# Exploring a minibinder for a PTS EIIA domain

The target is a bacterial PTS EIIA type-2 domain-containing protein: MDVKQLLPPDRVACNVGARSRKHLFEILSELLGNSDSAGMPPNEIFSGLAGRERLGSTGLNNGIAIPHGRASGLKQPCAAFAKLIEPIDYDAPDGKPVDLALAVLFPDGDESIGILALVAEVLSDPQLQSQLRECNNSSSLHEMLIVTASAWQERQP

The starting minibinder is: SVEELARELDRFLRETGNPSEDEVRQFLRDALRRAERRGLDLSTVRDAFKLVLSIFGYPQYQRLVYQ

This is the structural model for those sequences.
């Protein structure tokens, strides 16, 4: 799986001002929908992300969330990343507010265990978490995410 | 590895077909014990399991991952 296709630079945002989970989903939906590779209107993406969130929080631990949903017109998985200026309440399992969000869209009926394992491994890396939080621009965020994900993939047998 | 455990959960969900809460709880308990014996980071494994349950149509069972 090509992580650069999954998360191109135009879908990585730094210094994001989100007021709430809903506002964050609006922002992530614009990042995903306005990218040429996704090819979907943001309002349909928002409905998918918000619909999934109603079934239970997509927050992980340590201020991280993986908003996700399915998109019927999508040919391959795609992602967007946002680093928030201020953490927001997210009903995460550890009770901590979220400042790092990686949204992932999946095609209908297409499941990729490899993507799920990769995002869990990458985002659970404490060194990466610290580096992302110290970062102040989208190009550096993107590079850190891609380098870490690529290194993890190269270690798999 | 974490990917191997994620694939074990996927297989369990597919083979069981609409598992009960008790069946999922027992699988997760056993799988987390296996992860611990393999020296894996349990926080990462729990996160992976949460994502697998969510994506494969069992978001109602996500909370069991953290019990």
């Amino acid at each position: 799986m090509d992580v650069k296709q999954l998360l191109p630079p135009d879908r990585v945002a730094c210094n994001v001002g989100a007021r709430s989970r809903k506002h964050l989903f609006e922002i992530l939906s614009e990042l995903l929908g306005n990218s040429d590779s996704a090819g979907m209107p943001p309002n349909e993406i928002f409905s998918g992300l918000a619909g999934r969130e109603r079934l239970g929080s997509t927050g992980l631990n340590n201020g991280i969330a993986i908003p996700h949903g399915r998109a019927s017109g999508l040919k391959q998985p795609c992602a967007a990343f946002a680093k928030l200026i201020e953490p927001i309440d997210y009903d995460a399992p550890d009770g901590k507010p979220v400042d790092l969000a990686l949204a992932v869209l999946f095609p209908d009926g297409d499941e990729s265990i490899g993507i799920l394992a990769l995002v869990a491994e990458v985002l659970s890396d404490p060194q990466l978490q610290s580096q992302l939080r110290e970062c102040n621009n989208s190009s550096s965020l993107h590079e850190m995410l891609i380098v870490t994900a690529s290194a993890w993939q190269e270690r798999q047998p | 590895s974490v990917e191997e455990l994620a694939r074990e959960l996927d297989r369990f969900l597919r083979e069981t077909g609409n598992p009960s809460e008790d069946e999922v709880r027992q699988f997760l308990r056993d799988a987390l014990r296996r992860a611990e014996r393999r020296g894996l980071d349990l926080s990462t494994v729990r996160d992976a399991f949460k994502l697998v349950l969510s994506i494969f149509g069992y978001p109602q069972y996500q909370r069991l991952v953290y019990q």

All structures and outcomes here are computed predictions, untested by experiment.

1. What does Leu51Thr do to the starting design? The candidate is predicted to bind far worse. Leu51, in the binder's third helix, nestles against the target's Ile66 and Leu116, whereas the threonine version yields no reliable bound structure. A shorter, more polar side chain probably serves this greasy patch poorly.

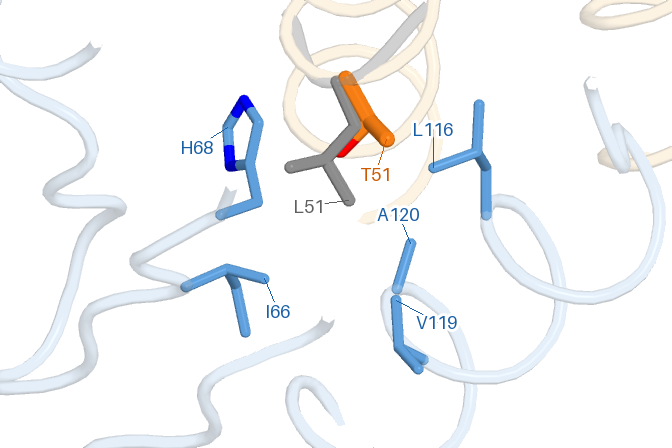
Leu51Thr, laid onto the earlier design's pose near the target's Ile66, His68 and Leu116, with the old side chain gray, the new one orange and target residues blue. Only one of the repeated predictions is pictured each time, with dashes for its possible hydrogen bonds; the description keeps to bonds found in a majority of the models.

2. How does Arg14Ile, in the first helix, fare? It is predicted to bind worse. Arg14 only grazes the target's Glu111, yet with isoleucine the binder cannot be placed with confidence. So faint a contact does not explain the loss.

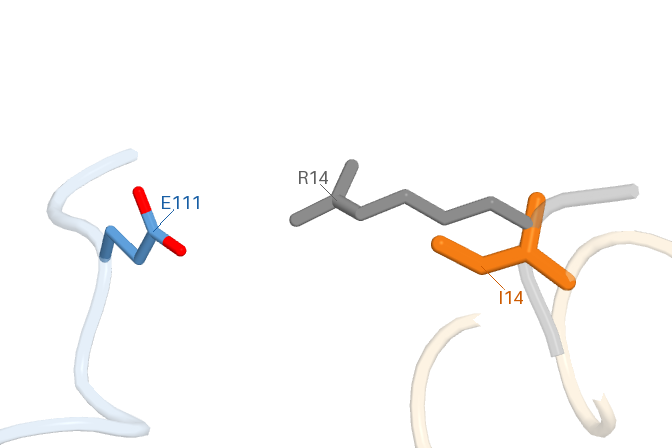
Arg14Ile near the target's Glu111.

3. What happens when Lys50Gln, Leu51Trp and Gln62Ser come together? Predicted binding is far worse, and no dependable complex emerges. In the starting design, Lys50 hydrogen-bonds to the target's backbone at Ser57 and Gly59, and Gln62, in the fourth helix, bonds to the target's Arg52 and Ser57 backbone. Tryptophan may overfill Leu51's space, but any of the mutations could be responsible.

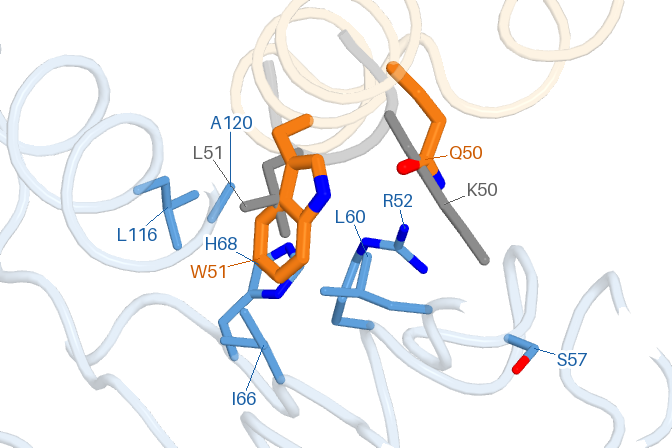
Leu51Trp and Lys50Gln among the target's Ser57, Leu60, Ile66 and Leu116.

4. What about Ser54Asn, in the third helix? This candidate is predicted to bind worse. The serine hydrogen-bonds to the target's Arg52 and His68, while the asparagine version has no trustworthy bound position. Although also polar, asparagine may be too long for the geometry a small hydroxyl satisfies.

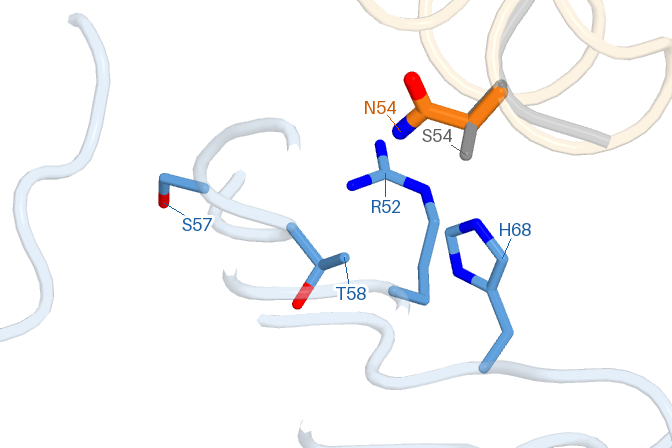
Ser54Asn, laid onto the earlier design's pose beside the target's Arg52 and His68.

5. Does Glu3Asp make a difference? Predicted binding stays about the same. In the first helix, Glu3 rests on the target's Gly114 and Ala117, and the shorter aspartate reaches only Ala117. The binder's Asp47 also loses its hydrogen bond to the target's Ser124, at no evident cost.

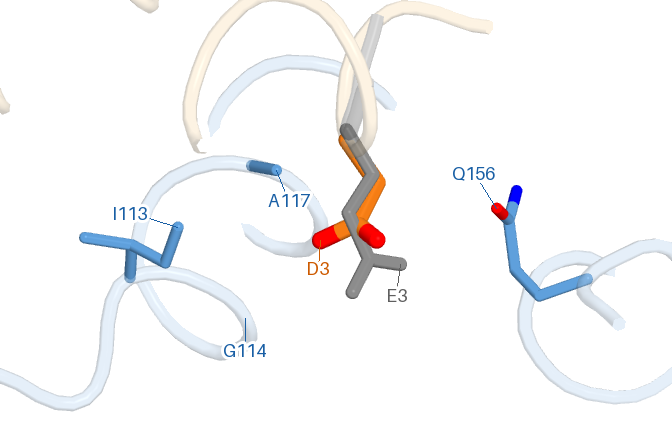
Glu3Asp by the target's Gly114 and Ala117.

6. And Arg7His, one turn along? It is predicted to bind about as well as the starting design, which remains the best design so far. Both side chains lean on the target's Ile113, suggesting that this contact does not need arginine's charge.

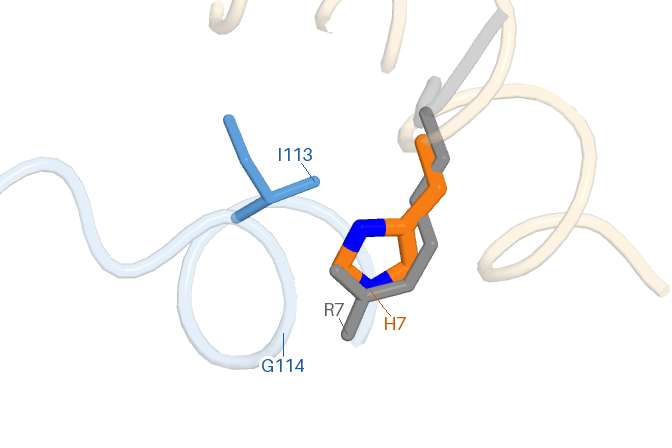
Arg7His beside the target's Ile113 and Gly114.

7. What comes of Asp47Trp, in the third helix? The candidate is predicted to bind far better and becomes the best design so far. Aspartate touches the target's Leu60 and hydrogen-bonds to Ser124. Tryptophan gives up that bond but spreads across the target's Leu60, Asn61, Ile64, Ala120, Leu123 and Ser124. Its broad ring likely covers a mostly hydrophobic surface that a small acid leaves exposed. Nearby, the binder's Thr44 now bonds to the target's Ser124, and its Lys50 settles against the target's Leu60.

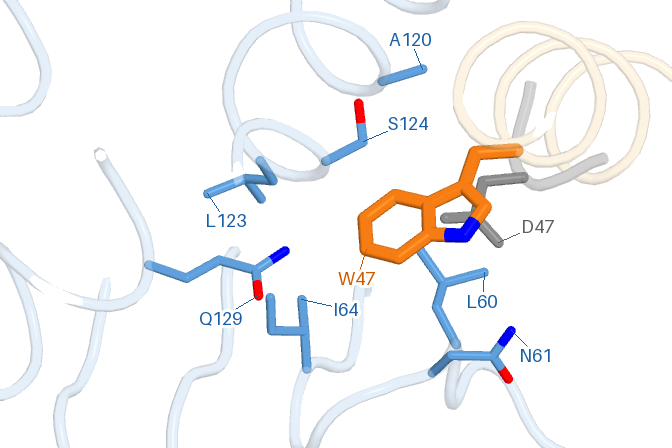
Asp47Trp among the target's Leu60, Asn61, Ile64, Ala120, Leu123 and Ser124.

8. With Trp47 in place, what does Ser43Glu do? It is predicted to bind better and is carried forward. Ser43, a turn before the tryptophan, has no lasting target contact, and glutamate merely brushes the target's Asn62. The binder's Ile55 also gains packing against the target's Gly69 and Arg70. A subtle shift in seating may help, but the contacts offer no clear cause.

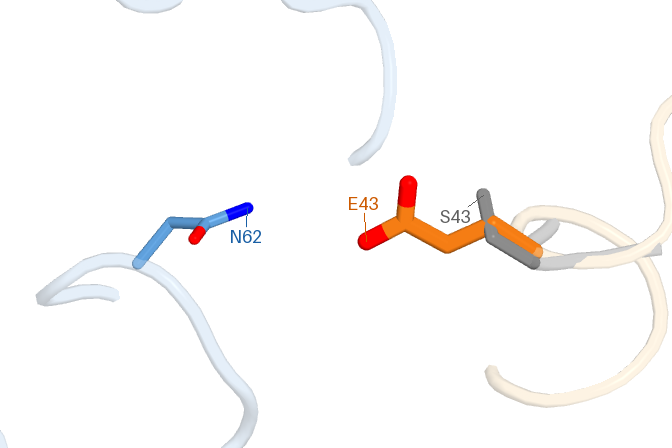
Ser43Glu near the target's Asn62.

9. How does the neighboring Thr44Ala compare? It is predicted to bind about as well as the best design so far and is not kept. Alanine retains the contact with the target's Glu121 but cannot hydrogen-bond to Ser124, so that bond appears dispensable.

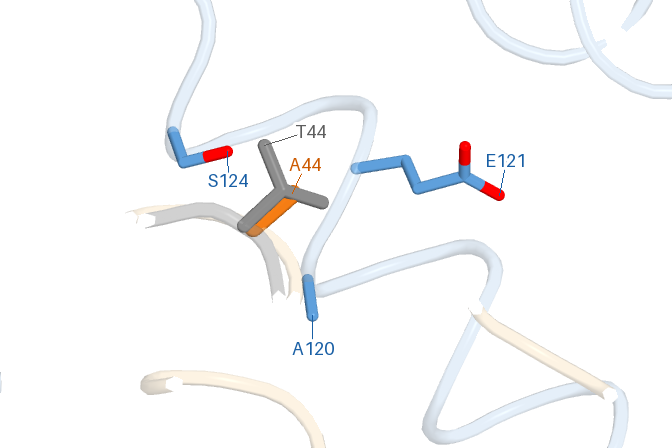
Thr44Ala beside the target's Glu121 and Ser124.

10. What does Arg14Tyr bring? Predicted binding gets worse. Arginine's light touch on the target's Glu111 gives way to no consistent contact. As with isoleucine, the interface says little about why. A more hydrophobic side chain may simply suit this spot on the binder poorly.

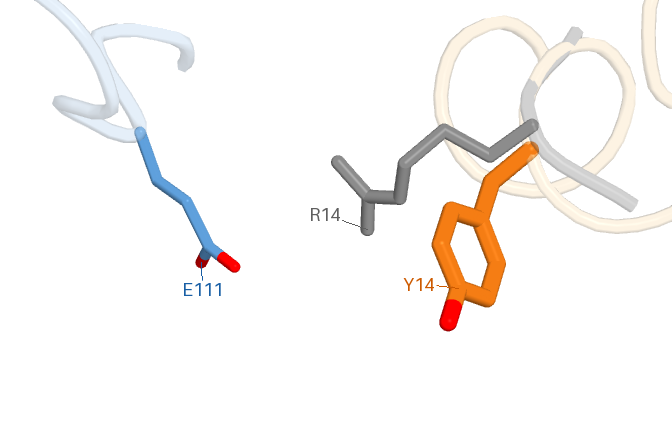
Arg14Tyr near the target's Glu111.

11. What if Asp41Arg, Thr44Ala and Arg63His are combined? The candidate is predicted to bind better, and all three mutations enter the best design so far. Asp41, in the loop before the third helix, has no stable target contact. Arginine hydrogen-bonds to the target's Glu121 and Ser124 backbone and Ser124 side chain, and lies against Asp125. Ala44 still touches the target's Glu121, while the binder's position 63 stays out of contact. Arginine plausibly suits this acidic, oxygen-rich patch, but its contribution is not isolated.

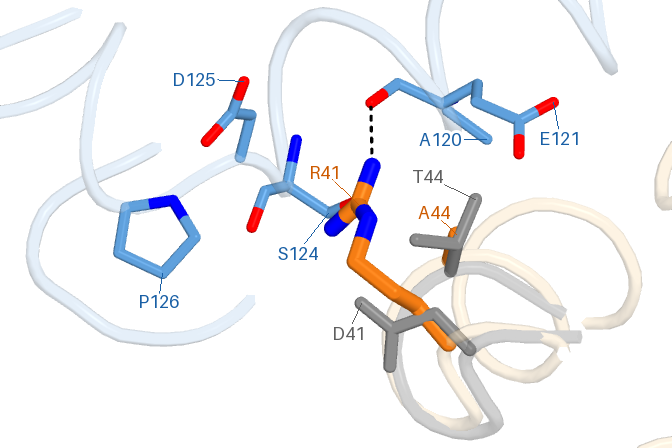
Thr44Ala and Asp41Arg by the target's Glu121, Ser124 and Asp125.

12. Does Arg7Asn shift anything? The binding prediction is essentially unchanged. Asparagine sits against the target's Ile113, as arginine and histidine do, so this position seems to accept varied polar side chains.

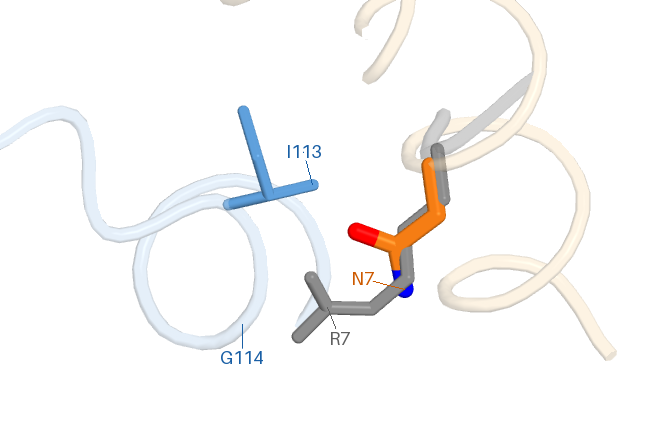
Arg7Asn next to the target's Ile113 and Gly114.

13. How do Arg7Gln, Arg41Gly and Ile55Ala fare together? Predicted binding is about level with the best design so far. Gln7 keeps the contact with the target's Ile113, but Gly41 loses all of arginine's interactions. Ile55, in the third helix, presses on the target's His68, Phe106 and Leu116, whereas alanine only skims His68, Glu111 and Leu116. The contacts do not explain why these losses are tolerated, and the result cautions against crediting Arg41 alone for the earlier gain.

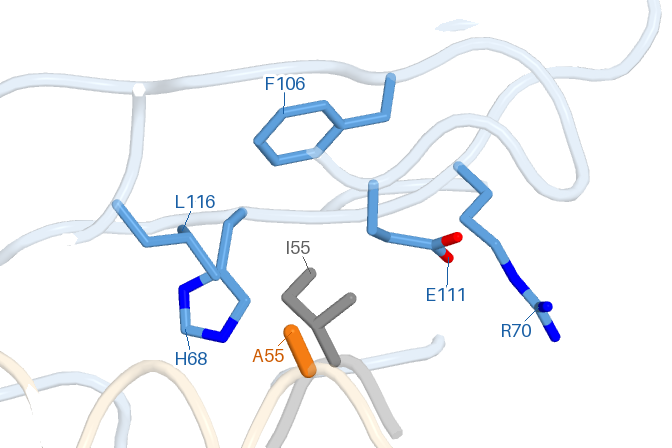
Ile55Ala near the target's His68, Phe106, Glu111 and Leu116.

14. What is the effect of Asn18Asp? The candidate is predicted to bind much as before. Neither side chain at this loop position engages the target. A hydrogen bond from the binder's Tyr66 to the target's Asn61 disappears without apparent penalty.

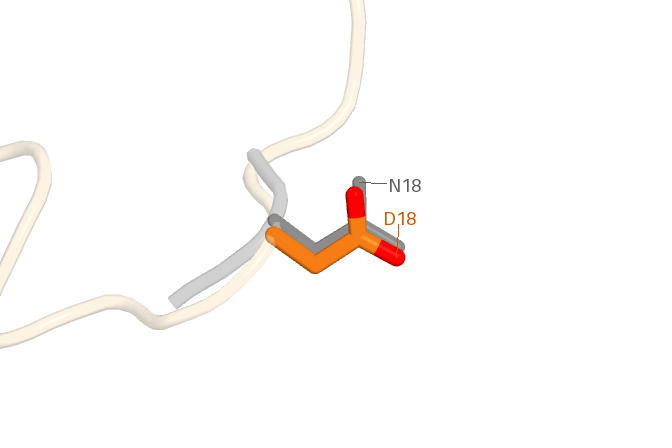
Asn18Asp, with no target residue close enough to draw.

15. Where do Glu3His, Arg41Thr and Phe56Ala lead? Together they leave predicted binding about the same. His3 adds the target's Ile113 to glutamate's contacts with Gly114 and Ala117. At the end of the third helix, Ala56 gives up phenylalanine's packing on the target's Ile113 and just grazes Glu111. Thr41 loses arginine's contacts, and the binder's Glu43 loses a hydrogen bond to the target's Asn61. Gains and losses may cancel, or each may be small.

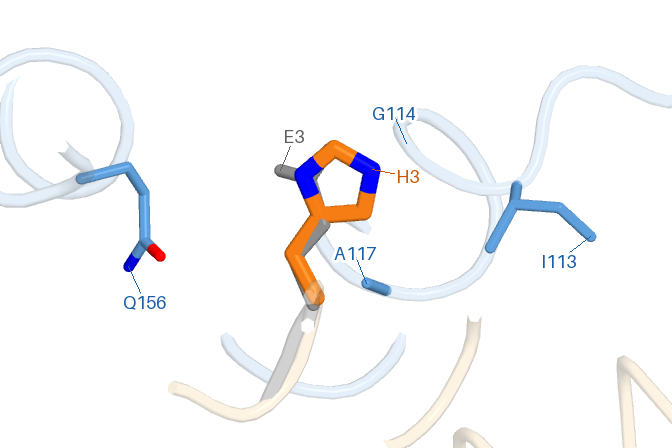
Glu3His by the target's Ile113, Gly114 and Ala117.

16. How does Arg14Gln perform? No real change in binding is predicted, so the arginine stays. Neither residue holds a persistent target contact in this design. Taken with isoleucine and tyrosine, this suggests that the position prefers a flexible polar side chain, charged or not.

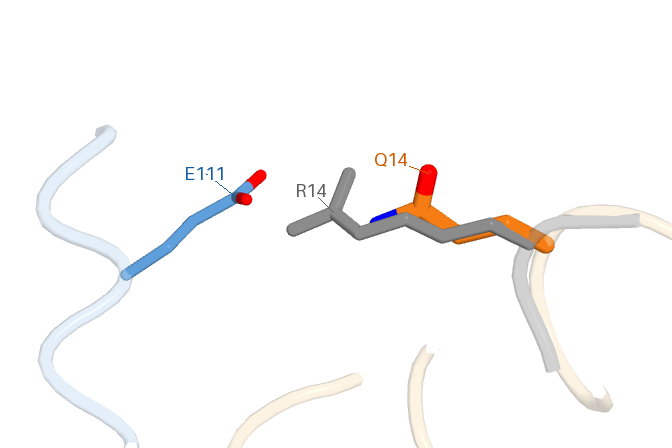
Arg14Gln near the target's Glu111.

17. What follows from Glu3Leu, Ser54Tyr and Phe56Thr? The candidate is predicted to bind far worse. Tyr54 lies against the target's Arg52 and His68 without serine's hydrogen bonds. Leu3 touches only the target's Ala117, and Thr56 loses Ile113. The binder's Arg7 also leaves the target's Ile113, and its Arg41 loses hold of Glu121 and Asp125. Crowding at position 54 would fit the asparagine result, though the mutations cannot be separated here.

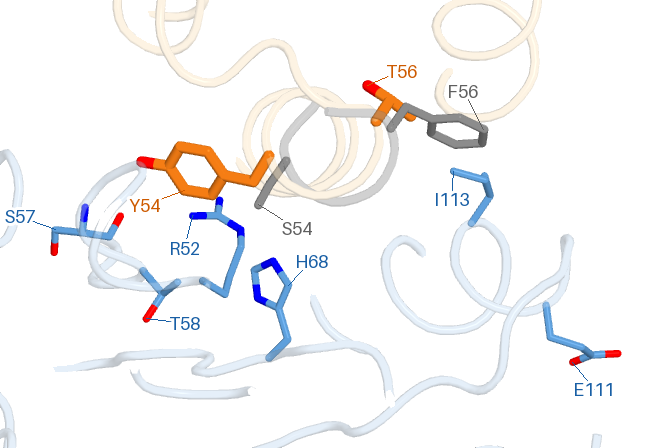
Ser54Tyr and Phe56Thr near the target's Arg52, His68, Glu111 and Ile113.

The best design overall is candidate 11, which carries Asp41Arg, Ser43Glu, Thr44Ala, Asp47Trp and Arg63His. It has a confidently modelled interface and is predicted to bind far better than the start.

Its sequence is: SVEELARELDRFLRETGNPSEDEVRQFLRDALRRAERRGLRLEAVRWAFKLVLSIFGYPQYQHLVYQ

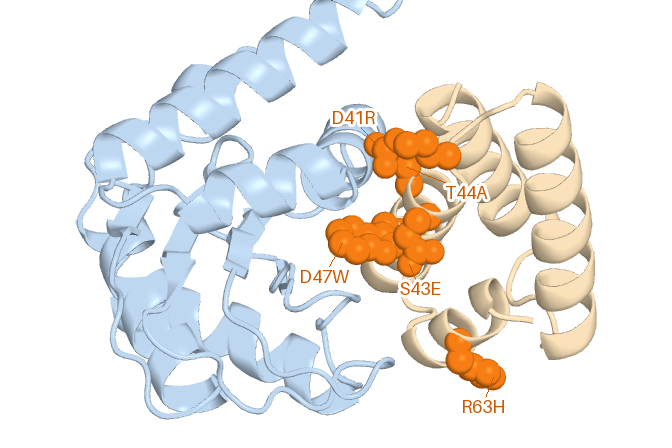
The final complex, with the target pale blue, the binder pale orange and side chains that differ from the start as orange spheres.

So what does this target want? The predictions favor an interface carried by the binder's third helix: a broad aromatic at 47 for the target's surface around Leu60, Ile64 and Leu123, a leucine-sized hydrophobe at 51 for Ile66 and Leu116, and a small hydroxyl at 54 for Arg52 and His68. They also favor the binder's Glu43 and, as a group, its Arg41, Ala44 and His63, although Arg41 can be replaced in some combinations.

Binder positions 3, 7, 18 and 44 tolerate the modest swaps tried, and alanine at 55 or 56 is accepted alongside other mutations. The predictions argue against a small polar residue at 51, larger side chains at 54, and hydrophobic or aromatic residues at 14. Tryptophan at 51 is also suspect, though it appears only in combination.